Substitutions in a nanobody against rare lipoprotein A

The target is rare lipoprotein A from Enterobacterales, possibly a single domain of it: MSAPAAAASGRFVVQVGAVSDQTRAQQYQQRLSQQFSVPGRVIQNGAVWRIQLGPFASKAEASALQQRLQTEAQLQSFIASAQ

The starting nanobody, numbered sequentially along the chain, is: QVQLQESGGGLVQTGGSLRLSCKASGRTYDILRMAWSRQAPGKQREFVASINFINDSTYYSGSVKGRFTVSRDNAKETVYLQMNDLKPEDSAVYYCAAGDLSSIGPKPEDYPYWGRGTQVTVSS

Backbone model:
Amino acid sequence: MSAPAAAASGRFVVQVGAVSDQTRAQQYQQRLSQQFSVPGRVIQNGAVWRIQLGPFASKAEASALQQRLQTEAQLQSFIASAQ
Amino acid sequence: QVQLQESGGGLVQTGGSLRLSCKASGRTYDILRMAWSRQAPGKQREFVASINFINDSTYYSGSVKGRFTVSRDNAKETVYLQMNDLKPEDSAVYYCAAGDLSSIGPKPEDYPYWGRGTQVTVSS
């Protein structure tokens, strides 16, 4: 029985921002992923680069990270669809 | 290295307003966030407000929320603290702090760079 199917399909991301500088977006994403031990990505959307952490299989996992970002980094975020 | 310089402190009456500025210079490209802390005589330094440069998230201590506003101006490498409805208990030396990619935690020890402070005195 495959235990990691939820991780492979991941339906939720935690988005922390969108910035116009790709290099800065990558640096922020990498630092946040390191600090919180989660994967992340930077996705271009027009003139900005979205900084996302995840994906997560459940909204509960995404919400837990969102709370940690607030308390451990004083950083607000929102949960969005990975797709 | 980053150097921080606060300005805008002074003497103000209860209910008044002040606007503090903190100008960063040096290797400012790496700054991820900035914060204001304050220290009154005989007390420990306490967190006041912060702003994260990723998305301009702001955070306030309970004692100042609703009265103080932190903001920034990217063009001048400057962060502001607008202090409204000031009270005698707001009297303190106010310090600006900055963090880079080496640490993102909220505690004073997570901020490698600090200014020299500016005095705010609120009279009755």

Every structure and outcome here is a computational prediction about the binding interface, not a measurement.

1. Does p.Ser57Arg give the nanobody better affinity than the starting design, our first parent? No, predicted affinity is far poorer. In CDR2, Ser57 rests against target Leu75 and Gln76 and hydrogen-bonds to the latter's backbone. Arginine still bonds to Gln76 but leaves Leu75, and binder Phe47 and Ser50 lose target Gln74. The long side chain probably crowds this loop, so we keep serine.

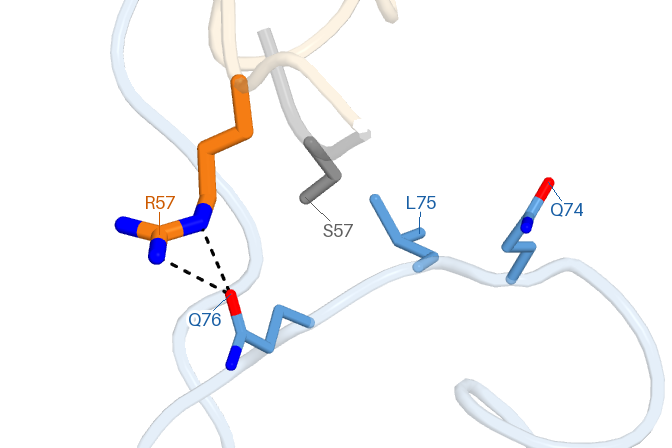
Binder p.Ser57Arg is shown with the old side chain gray, the new one orange, and target Gln74, Leu75 and Gln76 blue. These views use one predicted model apiece and draw its polar contacts as dashes; the description keeps to bonds found in a majority of the models.

2. In which direction does p.Ile54His push binding? Steeply downward, the prediction says. Ile54 in CDR2 lies against target Tyr28, whereas the mutant cannot be placed reliably, so its contacts are unknown. A polar ring may be a poor substitute for a branched hydrocarbon here. The parent stays.

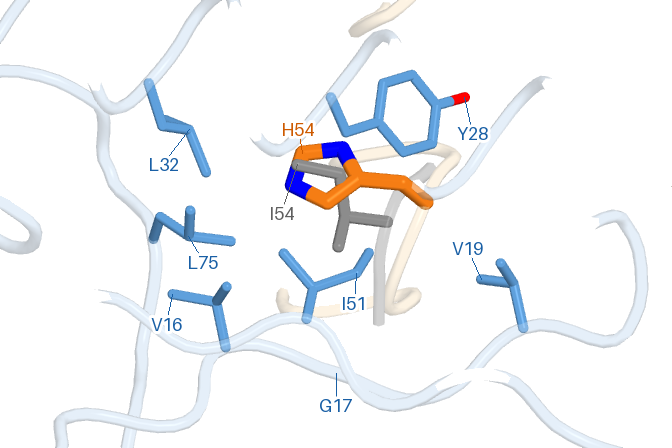
Binder p.Ile54His is overlaid on the parent's pose, near target Val16, Tyr28, Ile51 and Leu75.

3. What is your call on p.Leu101Ser + p.Ser103His: keep, cut, or indifferent? Cut; modelled binding worsens. Leu101 in CDR3 covers Gln27, Tyr28 and Arg31 on a target helix, and its backbone bonds to that arginine. Serine merely grazes the helix, while binder position 103 stays marginal. Lost leucine packing is the likelier cause, though the pair does not isolate it.

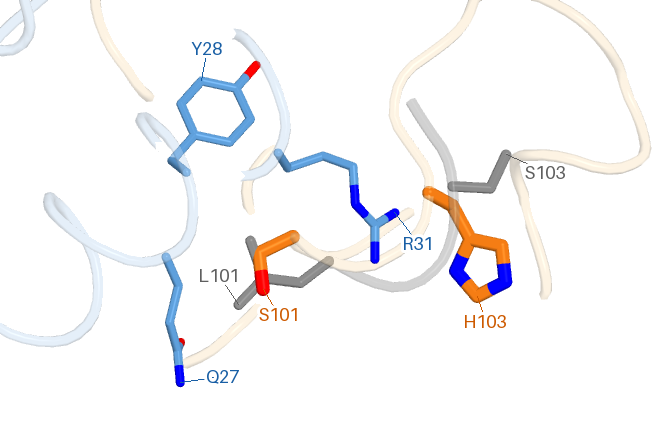
Binder p.Leu101Ser + p.Ser103His faces target Gln27, Tyr28 and Arg31, with the parent overlaid on the mutant's pose.

4. True or false: compared with the parent, p.Tyr29Ser + p.Ser57Arg + p.Ser102Thr + p.Ile104Leu changes binding very little? False; predicted binding deteriorates badly, and the parent stands. The original residues meet target Arg24, Arg31, Gln35 and the stretch from Ala73 to Gln76, but the mutant has no trustworthy placement. We can suspect binder Arg57, already harmful alone, without clearing the others.

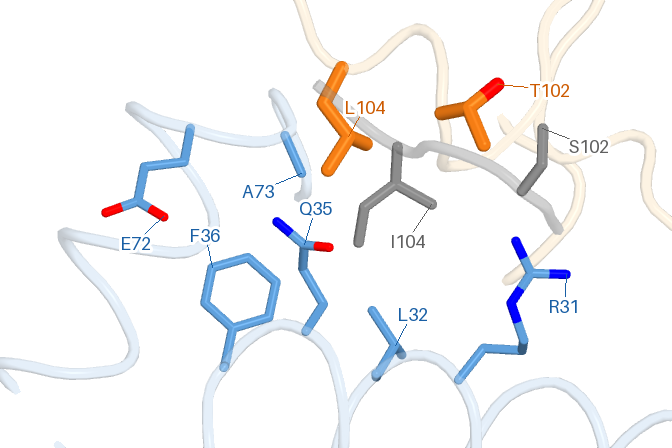
Binder p.Ser102Thr + p.Ile104Leu appears with target Arg31, Gln35 and Ala73.

5. Does p.Asn52Leu + p.Ser103Ala improve on the parent's affinity? No, computed affinity is poorer, so neither is kept. In CDR2, leucine meets target Leu75 as asparagine does, while CDR3 alanine gives up a faint touch on target Arg31. Binder Asn55 and Pro106 also lose packing against target Val16 and Glu72 respectively, suggesting a disturbed fit.

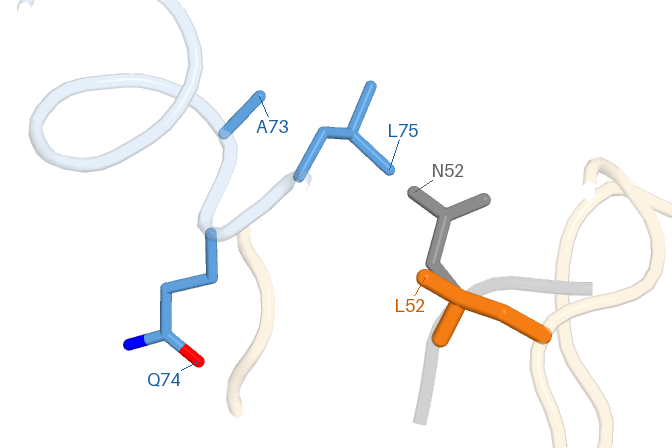
Binder p.Asn52Leu sits beside target Ala73, Gln74 and Leu75.

6. Which way does p.Leu32Phe move binding? Strongly upward in the prediction, and this mutant becomes the parent. The binder's Leu32, in CDR1, leans on target Tyr28; phenylalanine keeps that contact and also reaches target Arg24. The gain belongs to this substitution alone, plausibly because a broad aromatic ring covers the helix face more fully.

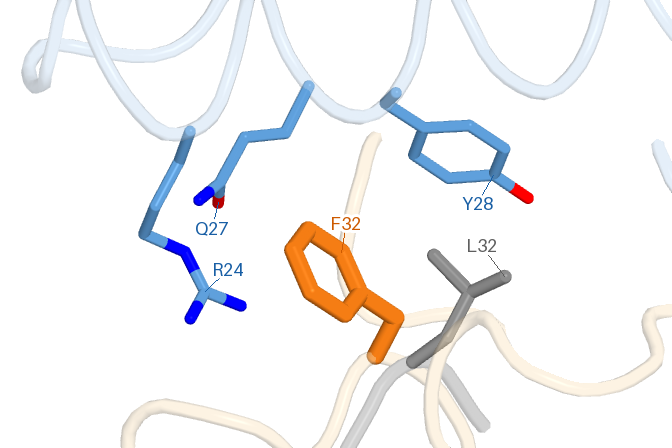
Binder p.Leu32Phe faces target Arg24, Gln27 and Tyr28.

7. Would you keep, cut, or shrug at p.Tyr29Ser + p.Thr58Ala + p.Gly99Gln + p.Tyr111Phe? Keep; predicted binding improves, and all four enter the parent. Ser29 in CDR1 sheds tyrosine's packing on target Arg24 but retains the backbone bond, while the other new residues make no lasting contact. Binder Phe32 shifts from target Arg24 to Leu75, and binder Ile31 and Arg33 gain hydrogen bonds to target Tyr28 and Ala73 respectively. The benefit may come from this resettling, but no single substitution can claim it.

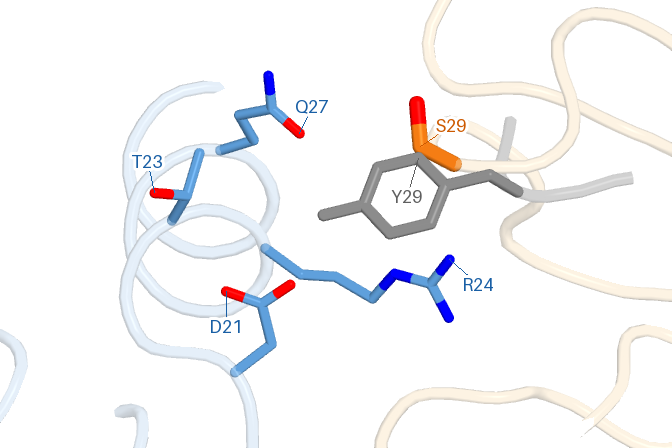
Binder p.Tyr29Ser appears with target Asp21, Thr23, Arg24 and Gln27.

8. True or false: p.Asp30Thr + p.Leu101Phe + p.Gly105Glu + p.Pro106Val leaves binding much as it is? False; modelled binding falls sharply, and the parent stays. Binder position 30 is peripheral, but in CDR3 Phe101 loses leucine's hold on target Arg31. Val106 abandons proline's seat on target Ala73 and Gln74, joining binder Glu105 at target Gln35. The loop seems to rearrange, with new contacts that fail to repay the old.

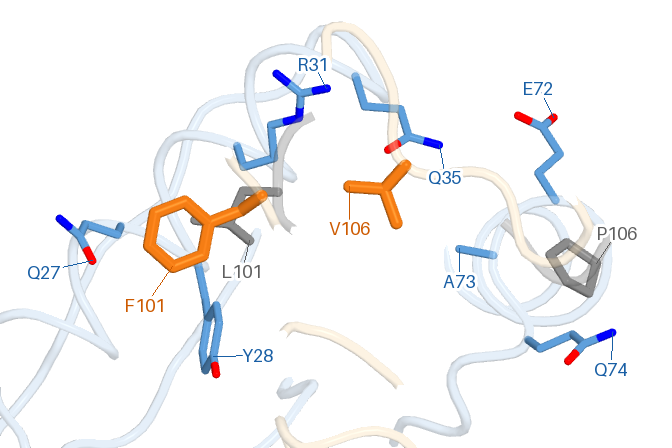
Binder p.Leu101Phe + p.Pro106Val is drawn with target Tyr28, Arg31, Gln35, Ala73 and Gln74.

9. Does p.Ser29Tyr + p.Phe32Leu + p.Ala58Thr + p.Phe111Tyr give better affinity than the parent has? No, expected affinity is far poorer, so we drop these reversions. Binder Tyr29 adds contacts with target Asp21 and Arg24, and binder Thr58 regains its backbone bond to target Gln76. Yet leucine at binder position 32 no longer reaches target Leu75. Given mutant 6, losing that phenylalanine is probably the main cost.

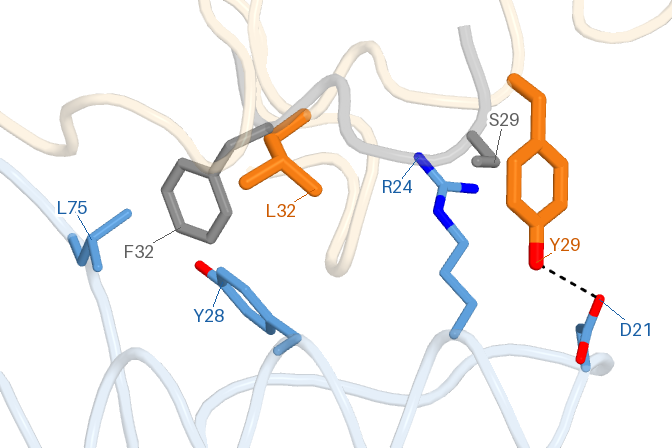
Binder p.Ser29Tyr + p.Phe32Leu lies near target Asp21, Arg24, Tyr28 and Leu75.

10. In which direction does p.Ser29Tyr + p.Asn52Thr + p.Gln99Asn + p.Phe111Tyr push binding? Downward, by prediction, leaving the parent in place. Binder Tyr29 spreads over target Thr23, Arg24 and Gln27, Thr52 in CDR2 settles against target Leu75, and binder positions 99 and 111 remain unengaged. However, binder Ile54 loses its backbone pairing with target Ala18, which may outweigh the added packing.

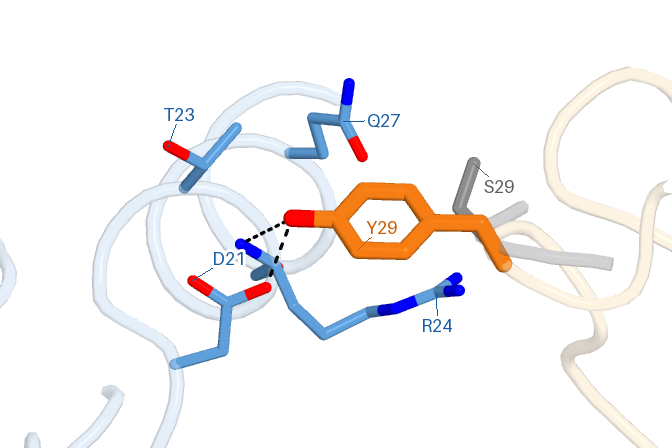
Binder p.Ser29Tyr is shown beside target Asp21, Thr23, Arg24 and Gln27.

11. Give me a call on p.Arg33Gln + p.Ser57Thr + p.Leu101Met + p.Ser102Ala: keep, cut, or indifferent? Cut; computed binding worsens greatly. Arg33 in CDR1 hydrogen-bonds to the backbone of target Ala73 and Gln74, which the shorter, neutral glutamine fails to do. Binder Thr57 lacks serine's bond to target Gln76, binder Met101 loses target Gln27, and binder position 102 stays marginal. Several losses probably add together.

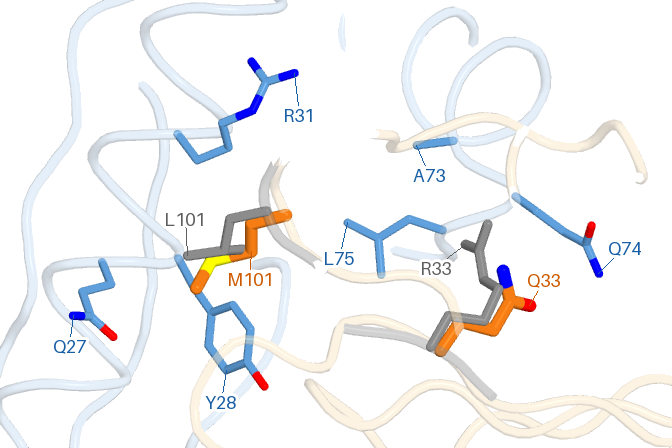
Binder p.Arg33Gln + p.Leu101Met appears with target Gln27, Tyr28, Arg31, Ala73 and Gln74.

12. True or false: p.Leu101Tyr makes little difference to binding? False; predicted binding deteriorates severely, and leucine stays. Tyrosine preserves packing on target Gln27 and Tyr28 and the backbone bond to target Arg31, but no longer lies against that arginine. A salt bridge from binder Glu77 to target Arg24 also disappears. Leucine's shape apparently suits this helix better than a larger, flat ring.

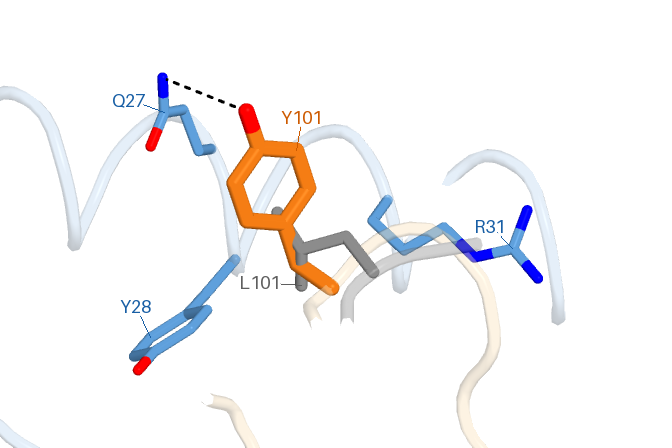
Binder p.Leu101Tyr faces target Gln27, Tyr28 and Arg31.

13. Does p.Ser29Trp + p.Ile54Val + p.Tyr59Gln + p.Ile104Asn raise affinity above the parent's? No, modelled affinity is much poorer, and none is kept. In CDR2, the shorter Val54 loses target Ile51 and the backbone pairing with target Ala18, while Gln59 lets go of target Gln70 and Gln76. Binder Trp29 forfeits the bond to target Arg24, and binder Asn104 the packing on target Arg31. With all three loops affected, we cannot apportion blame.

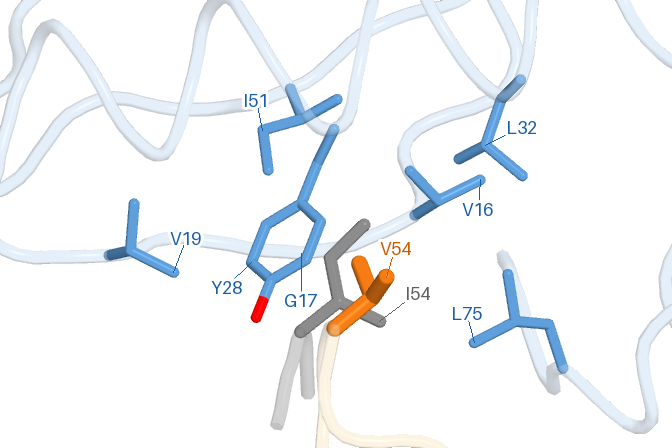
Binder p.Ile54Val sits among target Val16, Tyr28, Ile51 and Leu75.

14. Where does p.Ser29Pro + p.Pro106Asn send binding? Far downward in the prediction, so the parent remains. Binder Pro29 loses the backbone bond to target Arg24, perhaps because proline constrains the loop. Asn106 in CDR3 bonds to the backbone of target Thr71 but leaves target Ala73. Binder Arg33 and Ile54 also lose bonds to target Gln74 and Ala18 respectively, suggesting that the disturbance spreads.

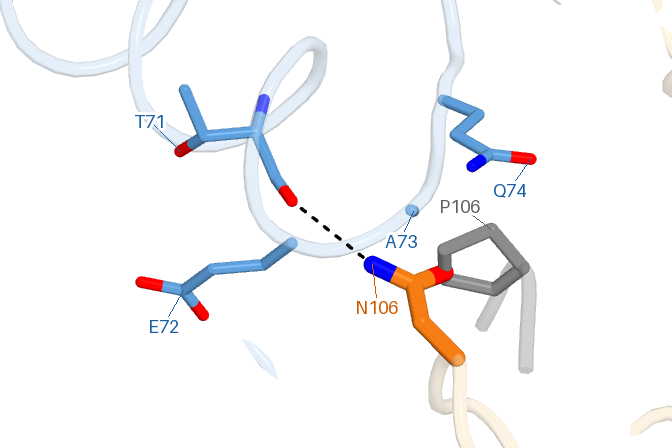
Binder p.Pro106Asn lies beside target Thr71, Glu72, Ala73 and Gln74.

15. Keep, cut, or indifferent for p.Ser29Tyr + p.Gln99Gly + p.Pro108Glu + p.Phe111Tyr? Cut; expected binding worsens. Binder Tyr29 again engages target Asp21 and Arg24, and the other substituted positions have little or no contact. Meanwhile, the links that binder Ile31, Phe32 and Arg33 gain in mutant 7 vanish, supporting the idea that they contribute.

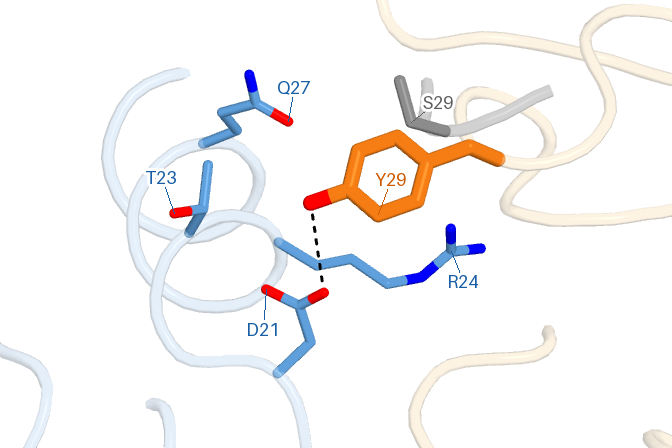
Binder p.Ser29Tyr is drawn with target Asp21, Thr23, Arg24 and Gln27.

16. True or false: p.Phe32Tyr + p.Phe53Ser + p.Tyr59Ile + p.Leu101Phe hardly alters binding? False; computed binding drops steeply, and we retain the parent. Binder Tyr32 bonds to the backbone of target Ala73 and leaves target Tyr28 and Leu75, as though its hydroxyl redirects the ring. Binder Ile59 loses target Gln70 and Gln76, binder Phe101 loses target Gln27 and the bond to Arg31, and binder position 53 stays peripheral. Any of these may share the cost.

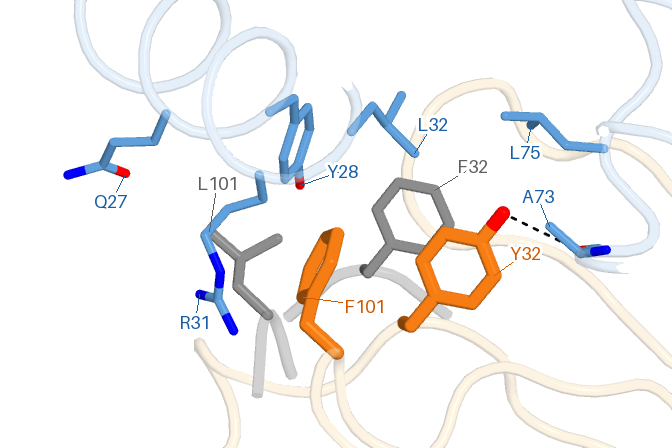
Binder p.Phe32Tyr + p.Leu101Phe appears with target Gln27, Tyr28, Arg31, Ala73 and Leu75.

17. Does p.Ser29Gln + p.Ser57Gly give better affinity than the parent has? Yes, predicted affinity is better, and this mutant becomes the parent. Binder Gln29 keeps the backbone bond to target Arg24, while Gly57 in CDR2 gives up serine's bond to target Gln76 and only brushes it. These contacts do not explain the gain. Glycine might ease the loop's backbone, but neither substitution is tested alone.

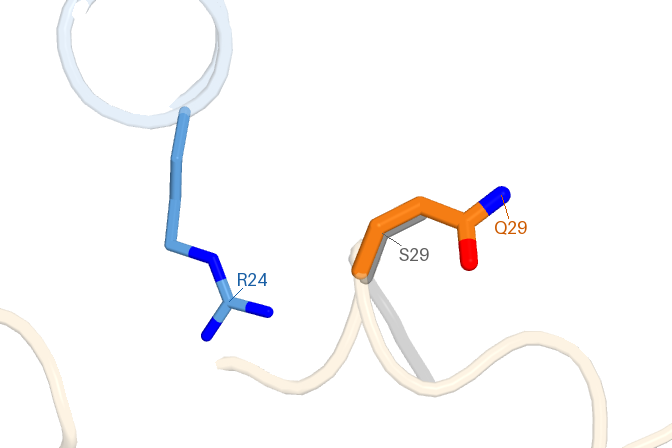
Binder p.Ser29Gln is shown next to target Arg24.

18. In which direction does p.Phe32Ile + p.Arg33Tyr + p.Asn52Gly + p.Leu101Gly push binding? Sharply downward, as modelled, so the parent stays. Its Phe32 and Leu101 both meet target Tyr28, while its Arg33 and Asn52 engage the target from Ala73 to Leu75. The mutant's placement is too uncertain to read, but weakening both patches at once is a plausible cause.

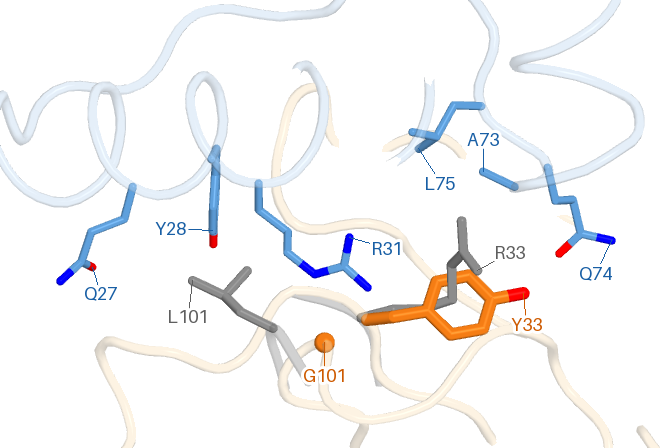
Binder p.Arg33Tyr + p.Leu101Gly is overlaid on the parent's pose, near target Tyr28, Arg31, Ala73 and Gln74.

The best design overall is mutant 17, which carries p.Tyr29Gln + p.Leu32Phe + p.Ser57Gly + p.Thr58Ala + p.Gly99Gln + p.Tyr111Phe relative to the start. Its interface is confidently modelled, and its predicted binding is far better than the starting design's.

Its sequence is: QVQLQESGGGLVQTGGSLRLSCKASGRTQDIFRMAWSRQAPGKQREFVASINFINDGAYYSGSVKGRFTVSRDNAKETVYLQMNDLKPEDSAVYYCAAQDLSSIGPKPEDFPYWGRGTQVTVSS

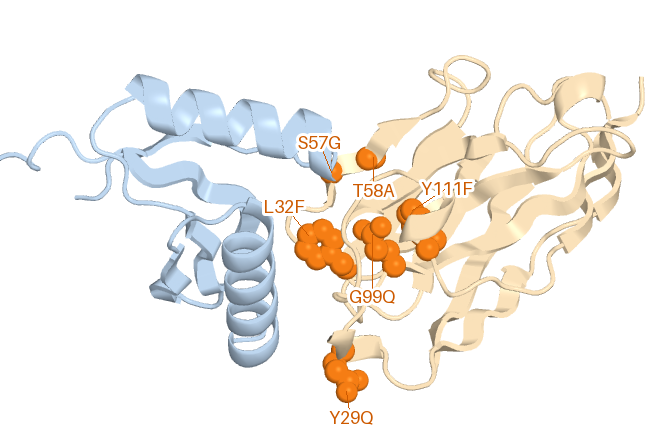
The whole final complex shows the target in pale blue and the binder in pale orange, with side chains that differ from the start as orange spheres.

So what does this target want from a binder? The predictions favor closely fitted hydrophobic side chains around target Tyr28. Phenylalanine at binder position 32, the clearest single gain, bridges it to target Leu75. Isoleucine at 54 reaches target Val16 and Ile51 while pairing with the backbone of target Ala18, and leucine at 101 spans target Gln27, Tyr28 and Arg31.

Around that core, the favored design hydrogen-bonds to the target's backbone through binder Arg33 and Asn55, and rests binder Tyr59 and Pro106 against target Gln74. A small residue seems to suit binder position 57. At binder position 29, serine or glutamine preserves the backbone bond to target Arg24, and tyrosine's extra contacts bring no evident reward.

The predictions argue most directly against histidine at binder position 54, arginine at 57 and tyrosine at 101. With less certainty, because the substitutions come in groups, they also discourage shrinking binder Ile54 or Leu101, adding a hydroxyl to Phe32, and replacing Arg33, Asn52, Tyr59 or Pro106.